The target is a bacterial protein containing DUF2185, a domain of unknown function, and the sequence used may cover just one domain of it.

Target sequence: MNIFNYELDSTVLTTSYIISDRLPILLVFHDNDDSGIAWQFHAGNGDYSEDKLKLVSLGQILAIDPTISQLGNLPLGYKAVRKSINDRWEYLPQ

Its site centres on a strand running from Lys54 through Leu55 to Val56, with Leu53 just before it and Thr11 and Leu13 on another strand. Beside these lie a helical turn carrying Glu50, Asp51 and Lys52, and a loop carrying Ser35 and Ile37.

Starting antibody Fv: VH: QVQLVQSGAEVKKPGASVKVSCKASGYTFTRSQINWVRQAPGQGLEWIGWISGYSGRTKYNEKFKGRVTMTRDTSISTAYMELSRLRSDDTAVYYCATKSIEVDSEFYYWGQGTLVTVSS VL: DIQMTQSPSSLSASVGDRVTITCKASQNINDDLAWFQQKPGKAPKALIYSATSLQSGVPSRFSGSGSGTDFTLTISSLQPEDFATYYCQQDYSGPYTFGQGTKLEIK

Predicted starting complex, target first:
């Protein structure tokens, strides 16, 4: 079950806003960084301080929000945004 | 096992700089946040700042901003803290402490400490 | 800055006693609180992270509770090796401030 061509145990970046505070995922980046992380999942709440940074598995993100599976075609170098969990994703170049 | 090994004690004159190293082993260095904390003789713990092993970004306690620089070298799993324009009230034991940023592998470990003595 | 206030500043207790130490944050920090033990001449050692999670290798007589602003470290049956100074620290928002410490002495 690898909807992003990545293994479910692949390491991805998120924040404690998602993991602990249970805010909705509203902003997603698909971009390779220098550490080998290709995916980032954010609340889109304007606070991107690394105080809040967490590393998790892709499978954990999908368990938290199955609607992430809708991003299977998000190209490398793009981000996806939505206004709420019930709105469609909009793909934008980074 | 997670281990942090710090560089040895330093004696400095006022106005000098000191650079303390912190070598990590037993975990993935780039998946941690390295904090620096000091403790003056007979005093409590004071947070200086952190450096991300992941990104190299830093956050400093404003008390030290302008005098502190934190860096890391991921190829040798080592963090550094440099404190400049030393004064006698900078005499303290300086600790590094590593926090995992991996949800499934949470831990918090400290180095052994580095005594920095600033005296005329 | 978030201030962390520990109570008491010191206490004496006997082996076998139940001991509680409290830590109060000046604002909500969710569960972003850690407890440390420091023995004289030694580095601090983490006991509890995320308010309630026991660090690996720490005896089960140690426990943490609370969320928001009010937190407690409990030692259910005090042992001779528990003589130390205890600190709380918030890691909700930098600067990651510490409480002033609680010195625990054995009667």
């Amino acid at each position: 079950m690898n909807i992003f061509n990545y293994e479910l145990d692949s390491t991805v970046l998120t924040t404690s806003y998602i993991i602990s505070d249970r805010l909705p995922i509203l902003l997603v980046f698909h971009d390779n960084d220098d550490s080998g992380i290709a995916w980032q999942f954010h609340a889109g709440n304007g606070d991107y301080s690394e105080d809040k940074l967490k590393l998790v598995s892709l499978g954990q993100i999908l368990a938290i929000d199955p609607t992430i599976s809708q991003l299977g075609n998000l190209p490398l170098g793009y981000k996806a945004v939505r206004k709420s969990i019930n709105d469609r994703w909009e793909y934008l170049p980074q | 096992q997670v281990q942090l090994v710090q560089s040895g004690a330093e004696v400095k004159k006022p106005g000098a700089s000191v650079k303390v190293s912190c070598k990590a082993s037993g975990y993935t260095f780039t998946r941690s946040q390295i904090n620096w904390v000091r403790q003056a003789p007979g005093q409590g713990l004071e947070w200086i700042g952190w450096i991300s092993g992941y990104s190299g970004r830093t956050k400093y306690n404003e008390k030290f901003k302008g005098r502190v620089t934190m860096t890391r070298d991921t190829s040798i799993s080592t963090a550094y803290m440099e404190l400049s324009r030393l004064r006698s009230d900078d005499t303290a034991v300086y600790y590094c402490a590593t926090k995992s940023i991996e949800v499934d592998s949470e831990f918090y470990y400290w180095g052994q400490g580095t005594l920095v003595t600033v005296s005329s | 800055d978030i201030q962390m206030t520990q109570s008491p500043s010191s206490l004496s207790a006997s082996v076998g006693d139940r001991v509680t130490i409290t830590c109060k944050a000046s604002q909500n920090i969710n569960d972003d609180l850690a407890w440390f033990q420091q023995k004289p001449g030694k580095a601090p050692k983490a006991l509890i992270y995320s308010a309630t999670s026991l660090q690996s290798g720490v005896p089960s007589r140690f426990s943490g509770s609370g969320s928001g602003t009010d937190f407690t470290l409990t030692i259910s049956s005090l042992q001779p090796e528990d003589f130390a100074t205890y600190y709380c620290q918030q890691d909700y928002s930098g600067p990651y401030t510490f409480g002033q410490g609680t010195k625990l002495e054995i009667k």

Binder residues are marked HC (heavy chain) or LC (light chain), numbered sequentially along each chain; unmarked residues are the target's. Every structure and outcome here was computed, and no affinity was measured.

At the start, CDR-H3 paired its backbone with Leu55, CDR-H2 and CDR-L3 surrounded Glu50 and Asp51, and HC Arg31 reached Thr11.

The first trial modified the binder through HC Y54R and LC Y96K, and predicted affinity fell sharply. HC Tyr54 had lain against Leu13, Ser35, Ile37 and Leu53 and hydrogen-bonded to Asp33, while LC Tyr96 had packed and hydrogen-bonded against Asp51. No reliable pose emerged, so positive charge near these acids was apparently no substitute for the rings.

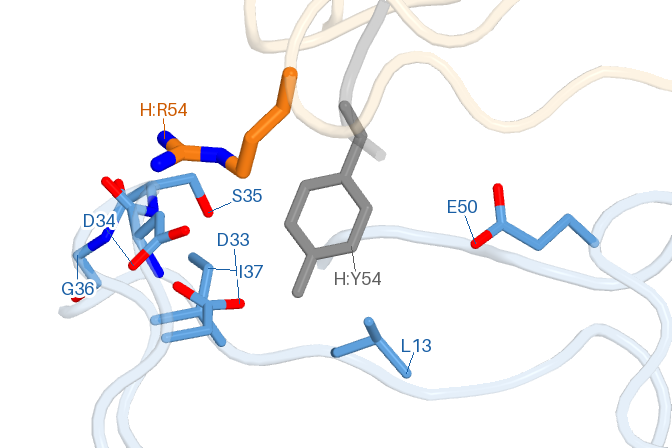
HC Y54R overlaid on the earlier pose near Leu13, Asp33 and Ile37, with the old side chain gray, the new one orange and target residues blue. Each close-up shows one of several predicted models, with close polar atoms joined by dashes; the description keeps to bonds found in a majority of the models.

In trial 2, LC D32L with LC Y96K was predicted to be strongly affinity-reducing. LC Asp32 had only grazed Lys52, and again the complex could not be placed with confidence. Suspicion fell on the substitution shared with trial 1, though it was never tested alone.

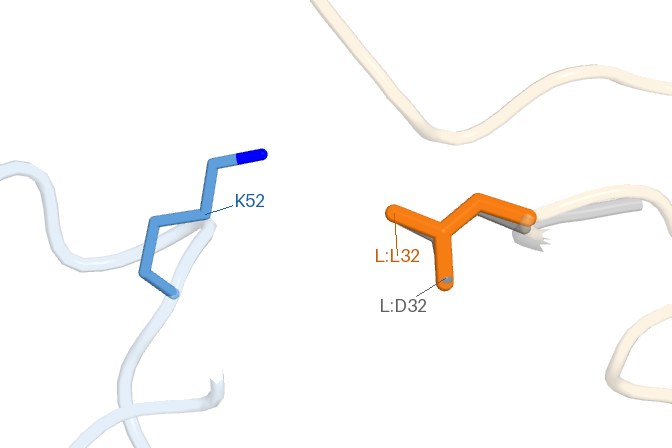
LC D32L overlaid on the earlier pose beside Lys52.

With HC D104Y and HC E106M in trial 3, modelled binding went far down. HC Asp104 had hydrogen-bonded to Gln60, and HC Glu106 had sat at the edge of Lys54. No dependable pose remained; this polar margin may suit carboxylates better than greasy side chains.

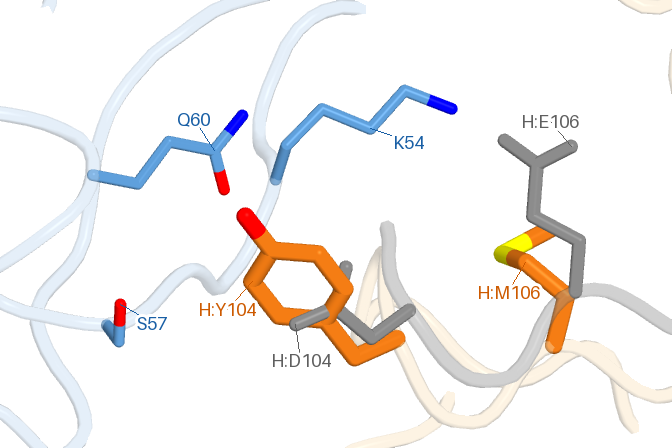
HC D104Y and HC E106M with Lys54, Ser57 and Gln60.

Trial 4, combining HC R57K, HC I101F and HC E102R, was a predicted improvement and became the running best. HC Phe101 kept the isoleucine's backbone bond to Leu55 and its packing on Leu53 and Leu55, where a broader ring plausibly fitted well. HC Lys57 made less contact with Glu50 than the arginine had, and HC Arg102 merely brushed Thr11 and Leu55, whereas the glutamate had rested on Leu55. HC Arg31 gained a hydrogen bond to the Ser35 backbone. All three substitutions were carried forward, their contributions unresolved.

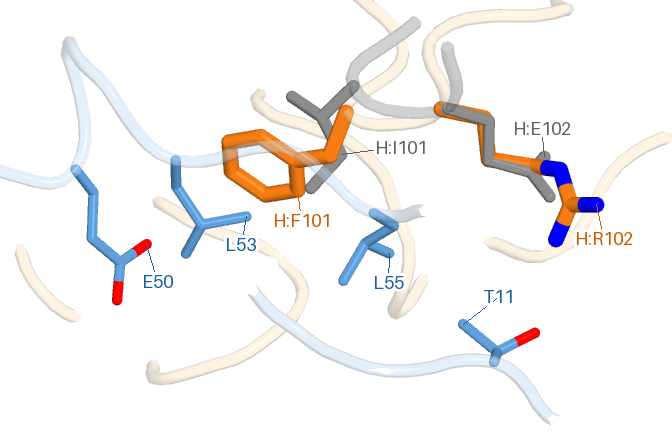
HC I101F and HC E102R with Thr11, Glu50, Leu53 and Leu55.

After HC Y54K, HC V103G and LC N30R in trial 5, predicted affinity was much lower, with no trustworthy pose. Besides removing the HC Tyr54 ring, this stripped away HC Val103's packing on Ile19, Lys54 and Val56. Glycine may also have loosened the backbone that paired with Leu55. LC Asn30 had by then been only skimming Asp21.

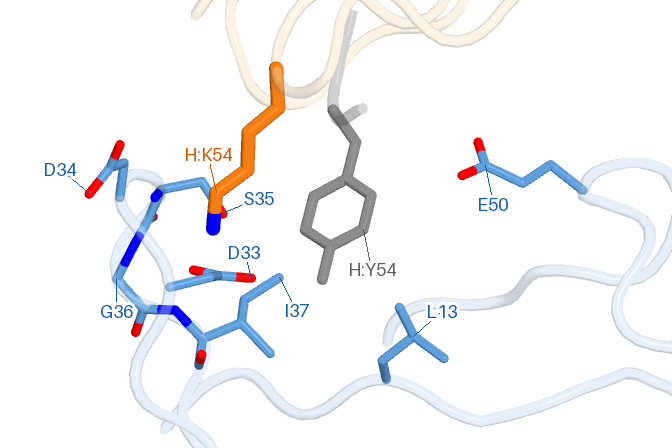
HC Y54K overlaid on the earlier pose near Leu13, Asp33, Ser35 and Ile37.

Against the running best, trial 6's HC R31S, HC Y54N and HC K59H variant lost on predicted affinity. The pose shifted: HC Ser31 bonded to the Asp9 backbone instead of Thr11 and Ser35, and HC Asn54 hardly reached Thr11. HC His59 touched Glu50 and hydrogen-bonded to Asp51, but the lysine's salt bridge was gone. The shorter side chains seemed unable to hold the original arrangement.

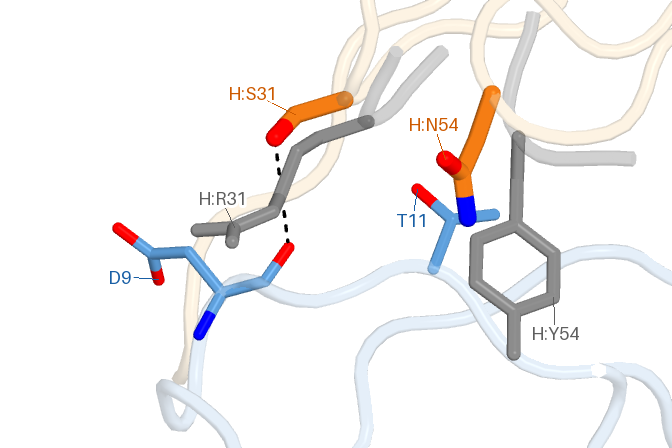
HC Y54N and HC R31S near Asp9 and Thr11, with the old binder overlaid on the new pose.

Trial 7 introduced HC R102Y, HC V103L and LC Y96M, and computed affinity fell steeply. HC Tyr102 settled more fully on Thr11 and Leu55, and HC Leu103 kept the backbone pairing but left Lys54. LC Met96, lacking a hydroxyl, made no lasting contact, and HC Trp50 also lost its bond to Asp51. That loosening around Asp51 probably outweighed the added packing.

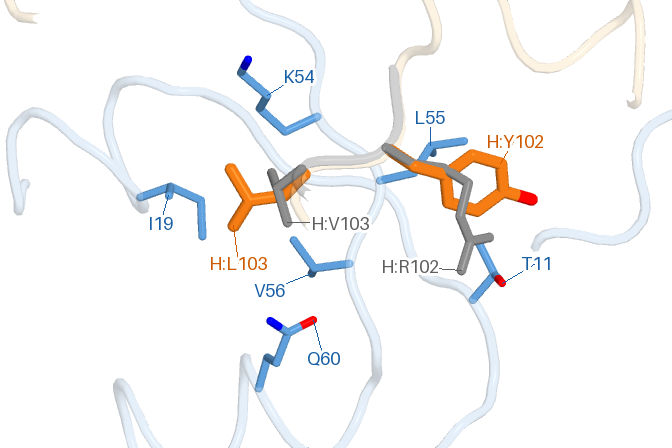
HC V103L and HC R102Y with Thr11, Ile19, Lys54, Leu55 and Val56.

In trial 8, HC W50N, HC K57Y and HC F101L were together computed to be heavily affinity-reducing. HC Asn50 lost the indole's hold on Glu50 and Asp51, and HC Leu101 kept Leu55 but not Leu53. LC Tyr92 let go of Lys52, and LC Tyr96 of Asp51. Gains elsewhere, including HC Tyr57 against Glu50 and an HC Arg102 salt bridge to Asp9, evidently did not compensate.

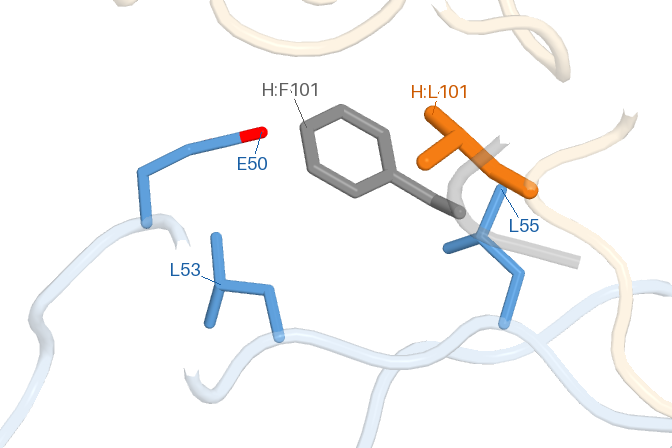
HC F101L with Glu50, Leu53 and Leu55.

When trial 9 made HC R31K, HC F101Y and LC G94L, predicted binding went well down. HC Lys31 retained only Leu55, while HC Tyr101 kept the phenylalanine's contacts and added a hydrogen bond to Glu50. LC Leu94 lost the backbone bond that glycine had made to Asp51, and HC Trp50, HC Lys59 and LC Tyr96 lost their bonds to that aspartate too. The new leucine or hydroxyl may have crowded this corner.

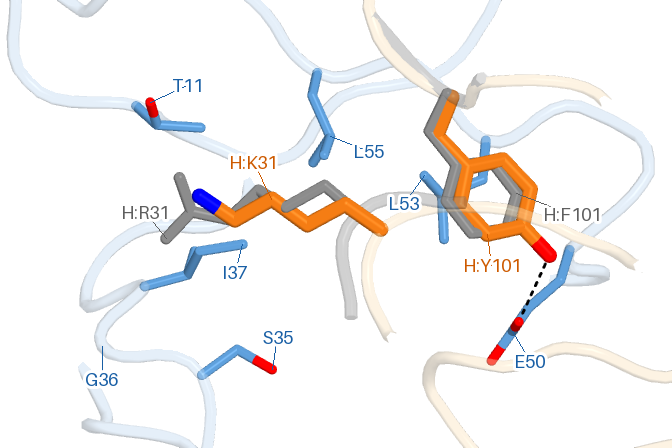
HC F101Y and HC R31K with Thr11, Ser35, Glu50, Leu53 and Leu55.

Trial 10, HC Y54Q with LC Y92E, was likely a major setback, and gave no credible pose. Glutamine removed the ring beside Leu13 and Ile37. LC Tyr92 had bonded to Lys52 through its backbone, which glutamate could in principle also do, but the added charge may have sat badly so near Asp51.

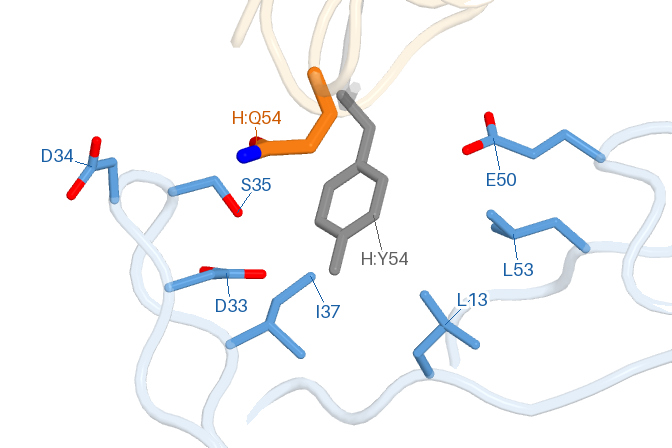
HC Y54Q overlaid on the earlier pose near Leu13, Asp33, Ile37 and Leu53.

After HC Y54L and LC G94Y in trial 11, expected affinity was far lower, and the binding mode was uncertain. Leucine gave up the hydrogen bond to Asp33, while tyrosine put a bulky ring where LC Gly94 had approached Asp51 with its backbone. Either could have been responsible.

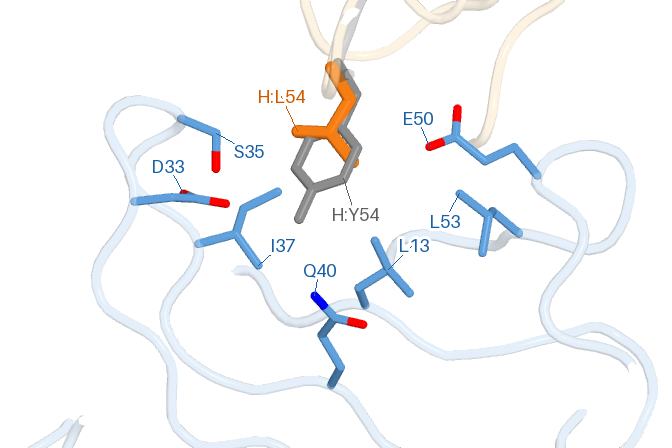
HC Y54L with Leu13, Asp33, Ser35, Ile37 and Leu53.

Against the running best, trial 12's HC T30I, HC R31S and LC Y96V variant lost badly on modelled affinity, yielding no convincing pose. HC Thr30 had scarcely met Ser35, so the likelier costs were the arginine's reach to Thr11 and Leu55 and the tyrosine's bond to Asp51, which valine cannot make.

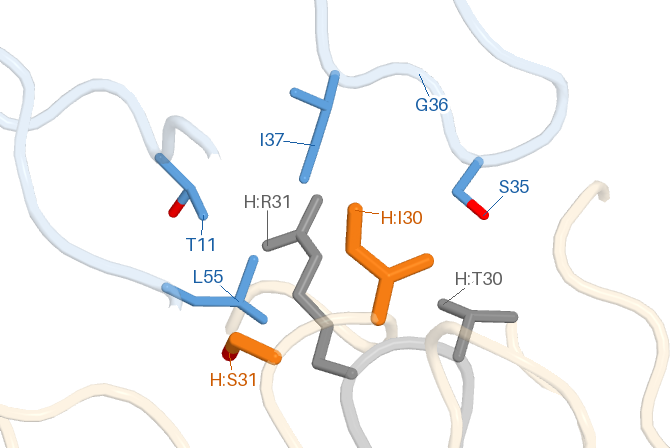
HC R31S and HC T30I with Thr11, Ser35, Ile37 and Leu55.

Trial 13 modified the binder through HC R31H and HC Y54L, and predicted affinity rose, making this the running best. Of their predecessors' contacts, HC His31 kept only Leu55 and HC Leu54 only Ser35, so local packing did not explain the gain. Elsewhere, HC Arg102 now hydrogen-bonded to Thr11 and HC Lys59 to Ser49, suggesting that the smaller pair let the binder settle differently. HC Tyr54 was therefore replaceable, and trial 11's loss more probably reflected LC G94Y or the retained HC Arg31.

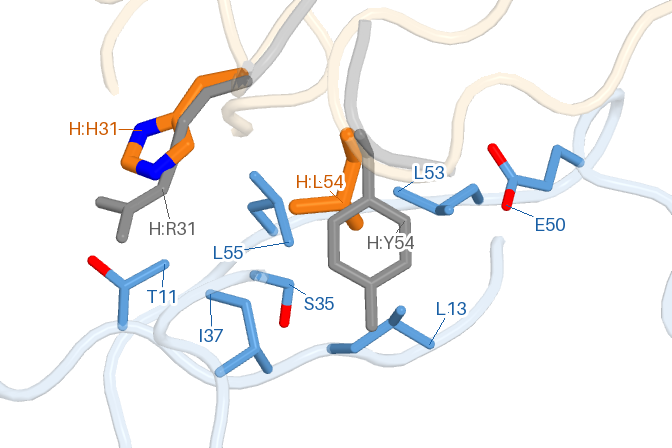
HC Y54L and HC R31H with Thr11, Leu13, Ser35, Ile37 and Leu55.

In trial 14, HC R102S with LC D91S was predicted to be roughly affinity-neutral and was not kept. HC Ser102 lost the Thr11 bond and only grazed Leu55, while LC Ser91 stayed as marginal to Asp51 as the aspartate had been. A regained bond from HC Asp104 to Gln60 may have offset the loss.

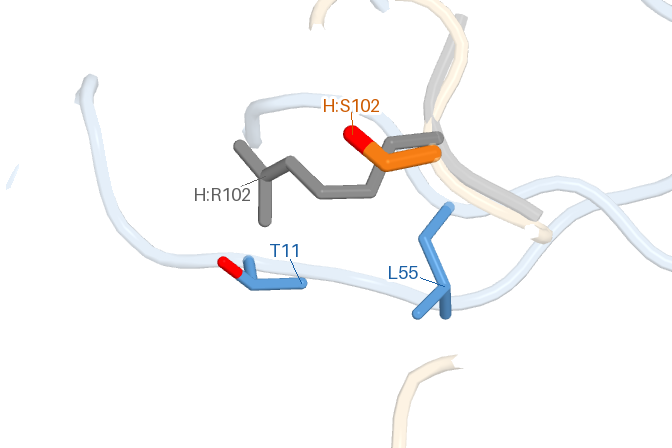
HC R102S with Thr11 and Leu55.

With HC S52H, LC Y92K and LC G94S in trial 15, computed binding went sharply down, and no pose was secure. Histidine may have been too large to replace HC Ser52's hydrogen bond to Glu50. The new lysine stood where the LC backbone had bonded to Lys52, inviting repulsion, and serine added bulk where LC Gly94 had just skirted Asp51.

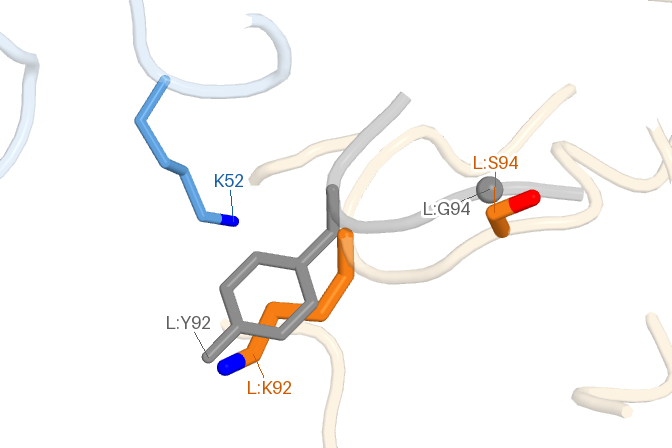
LC Y92K and LC G94S overlaid on the earlier pose beside Lys52.

Trial 16, HC Q33F with HC K57R, was a large predicted setback. HC Phe33 pressed on Glu50 and Asp51, where glutamine had hardly touched Glu50, and HC Arg57 turned the lysine's packing into a salt bridge with Glu50. Yet HC Trp50 lost its bond to Asp51, HC Lys59 lost Ser49 and HC Leu54 left Ser35. Perhaps the ring shielded the acids without satisfying them and displaced their partners.

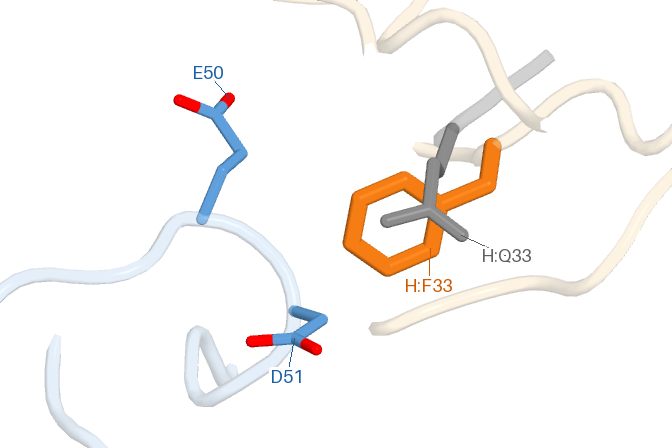
HC Q33F with Glu50 and Asp51.

The best design overall came from trial 13 and carried HC R31H, Y54L, R57K, I101F and E102R, with the light chain unchanged. Its interface was confidently modelled, and its predicted binding was far better than the start's.

Final sequence: VH: QVQLVQSGAEVKKPGASVKVSCKASGYTFTHSQINWVRQAPGQGLEWIGWISGLSGKTKYNEKFKGRVTMTRDTSISTAYMELSRLRSDDTAVYYCATKSFRVDSEFYYWGQGTLVTVSS VL: DIQMTQSPSSLSASVGDRVTITCKASQNINDDLAWFQQKPGKAPKALIYSATSLQSGVPSRFSGSGSGTDFTLTISSLQPEDFATYYCQQDYSGPYTFGQGTKLEIK

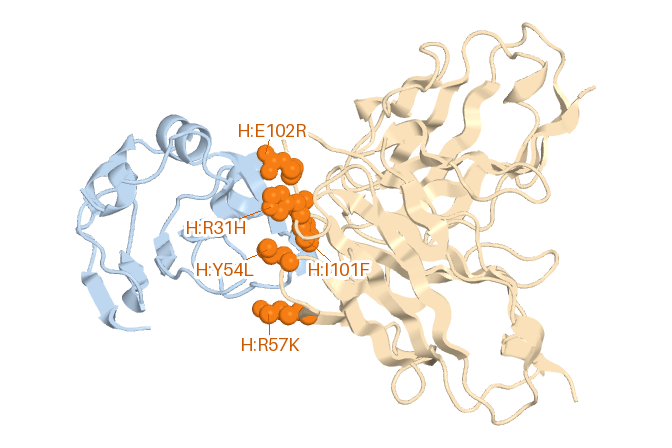
The whole final complex, with the target pale blue, the binder pale orange and the side chains that differ from the start as orange spheres.

For this target, the predictions favor a hydrophobic grip on the strand beside a polar network around the acidic turn. HC Phe101 and HC Val103 paired their backbones with Leu55 while covering Leu53, Leu55 and Val56, and HC Glu106 formed a salt bridge with Lys54. Asp51 was best served by hydrogen-bonding aromatics, HC Trp50 and LC Tyr96, together with the charge of HC Lys59. Glu50 took the small hydroxyls of HC Ser52 and HC Ser55, and Lys52 the backbone of LC Tyr92. At the rim, HC His31 and HC Leu54 were favored as a pair, and HC position 102 appeared tolerant.

The predictions argue against replacing LC Tyr96, enlarging LC Gly94, putting a ring at HC position 33, or placing charged or amide side chains at HC position 54, although each was tested only alongside other substitutions. Above all, new contacts elsewhere never made up for a modelled loss of hydrogen bonds to Asp51.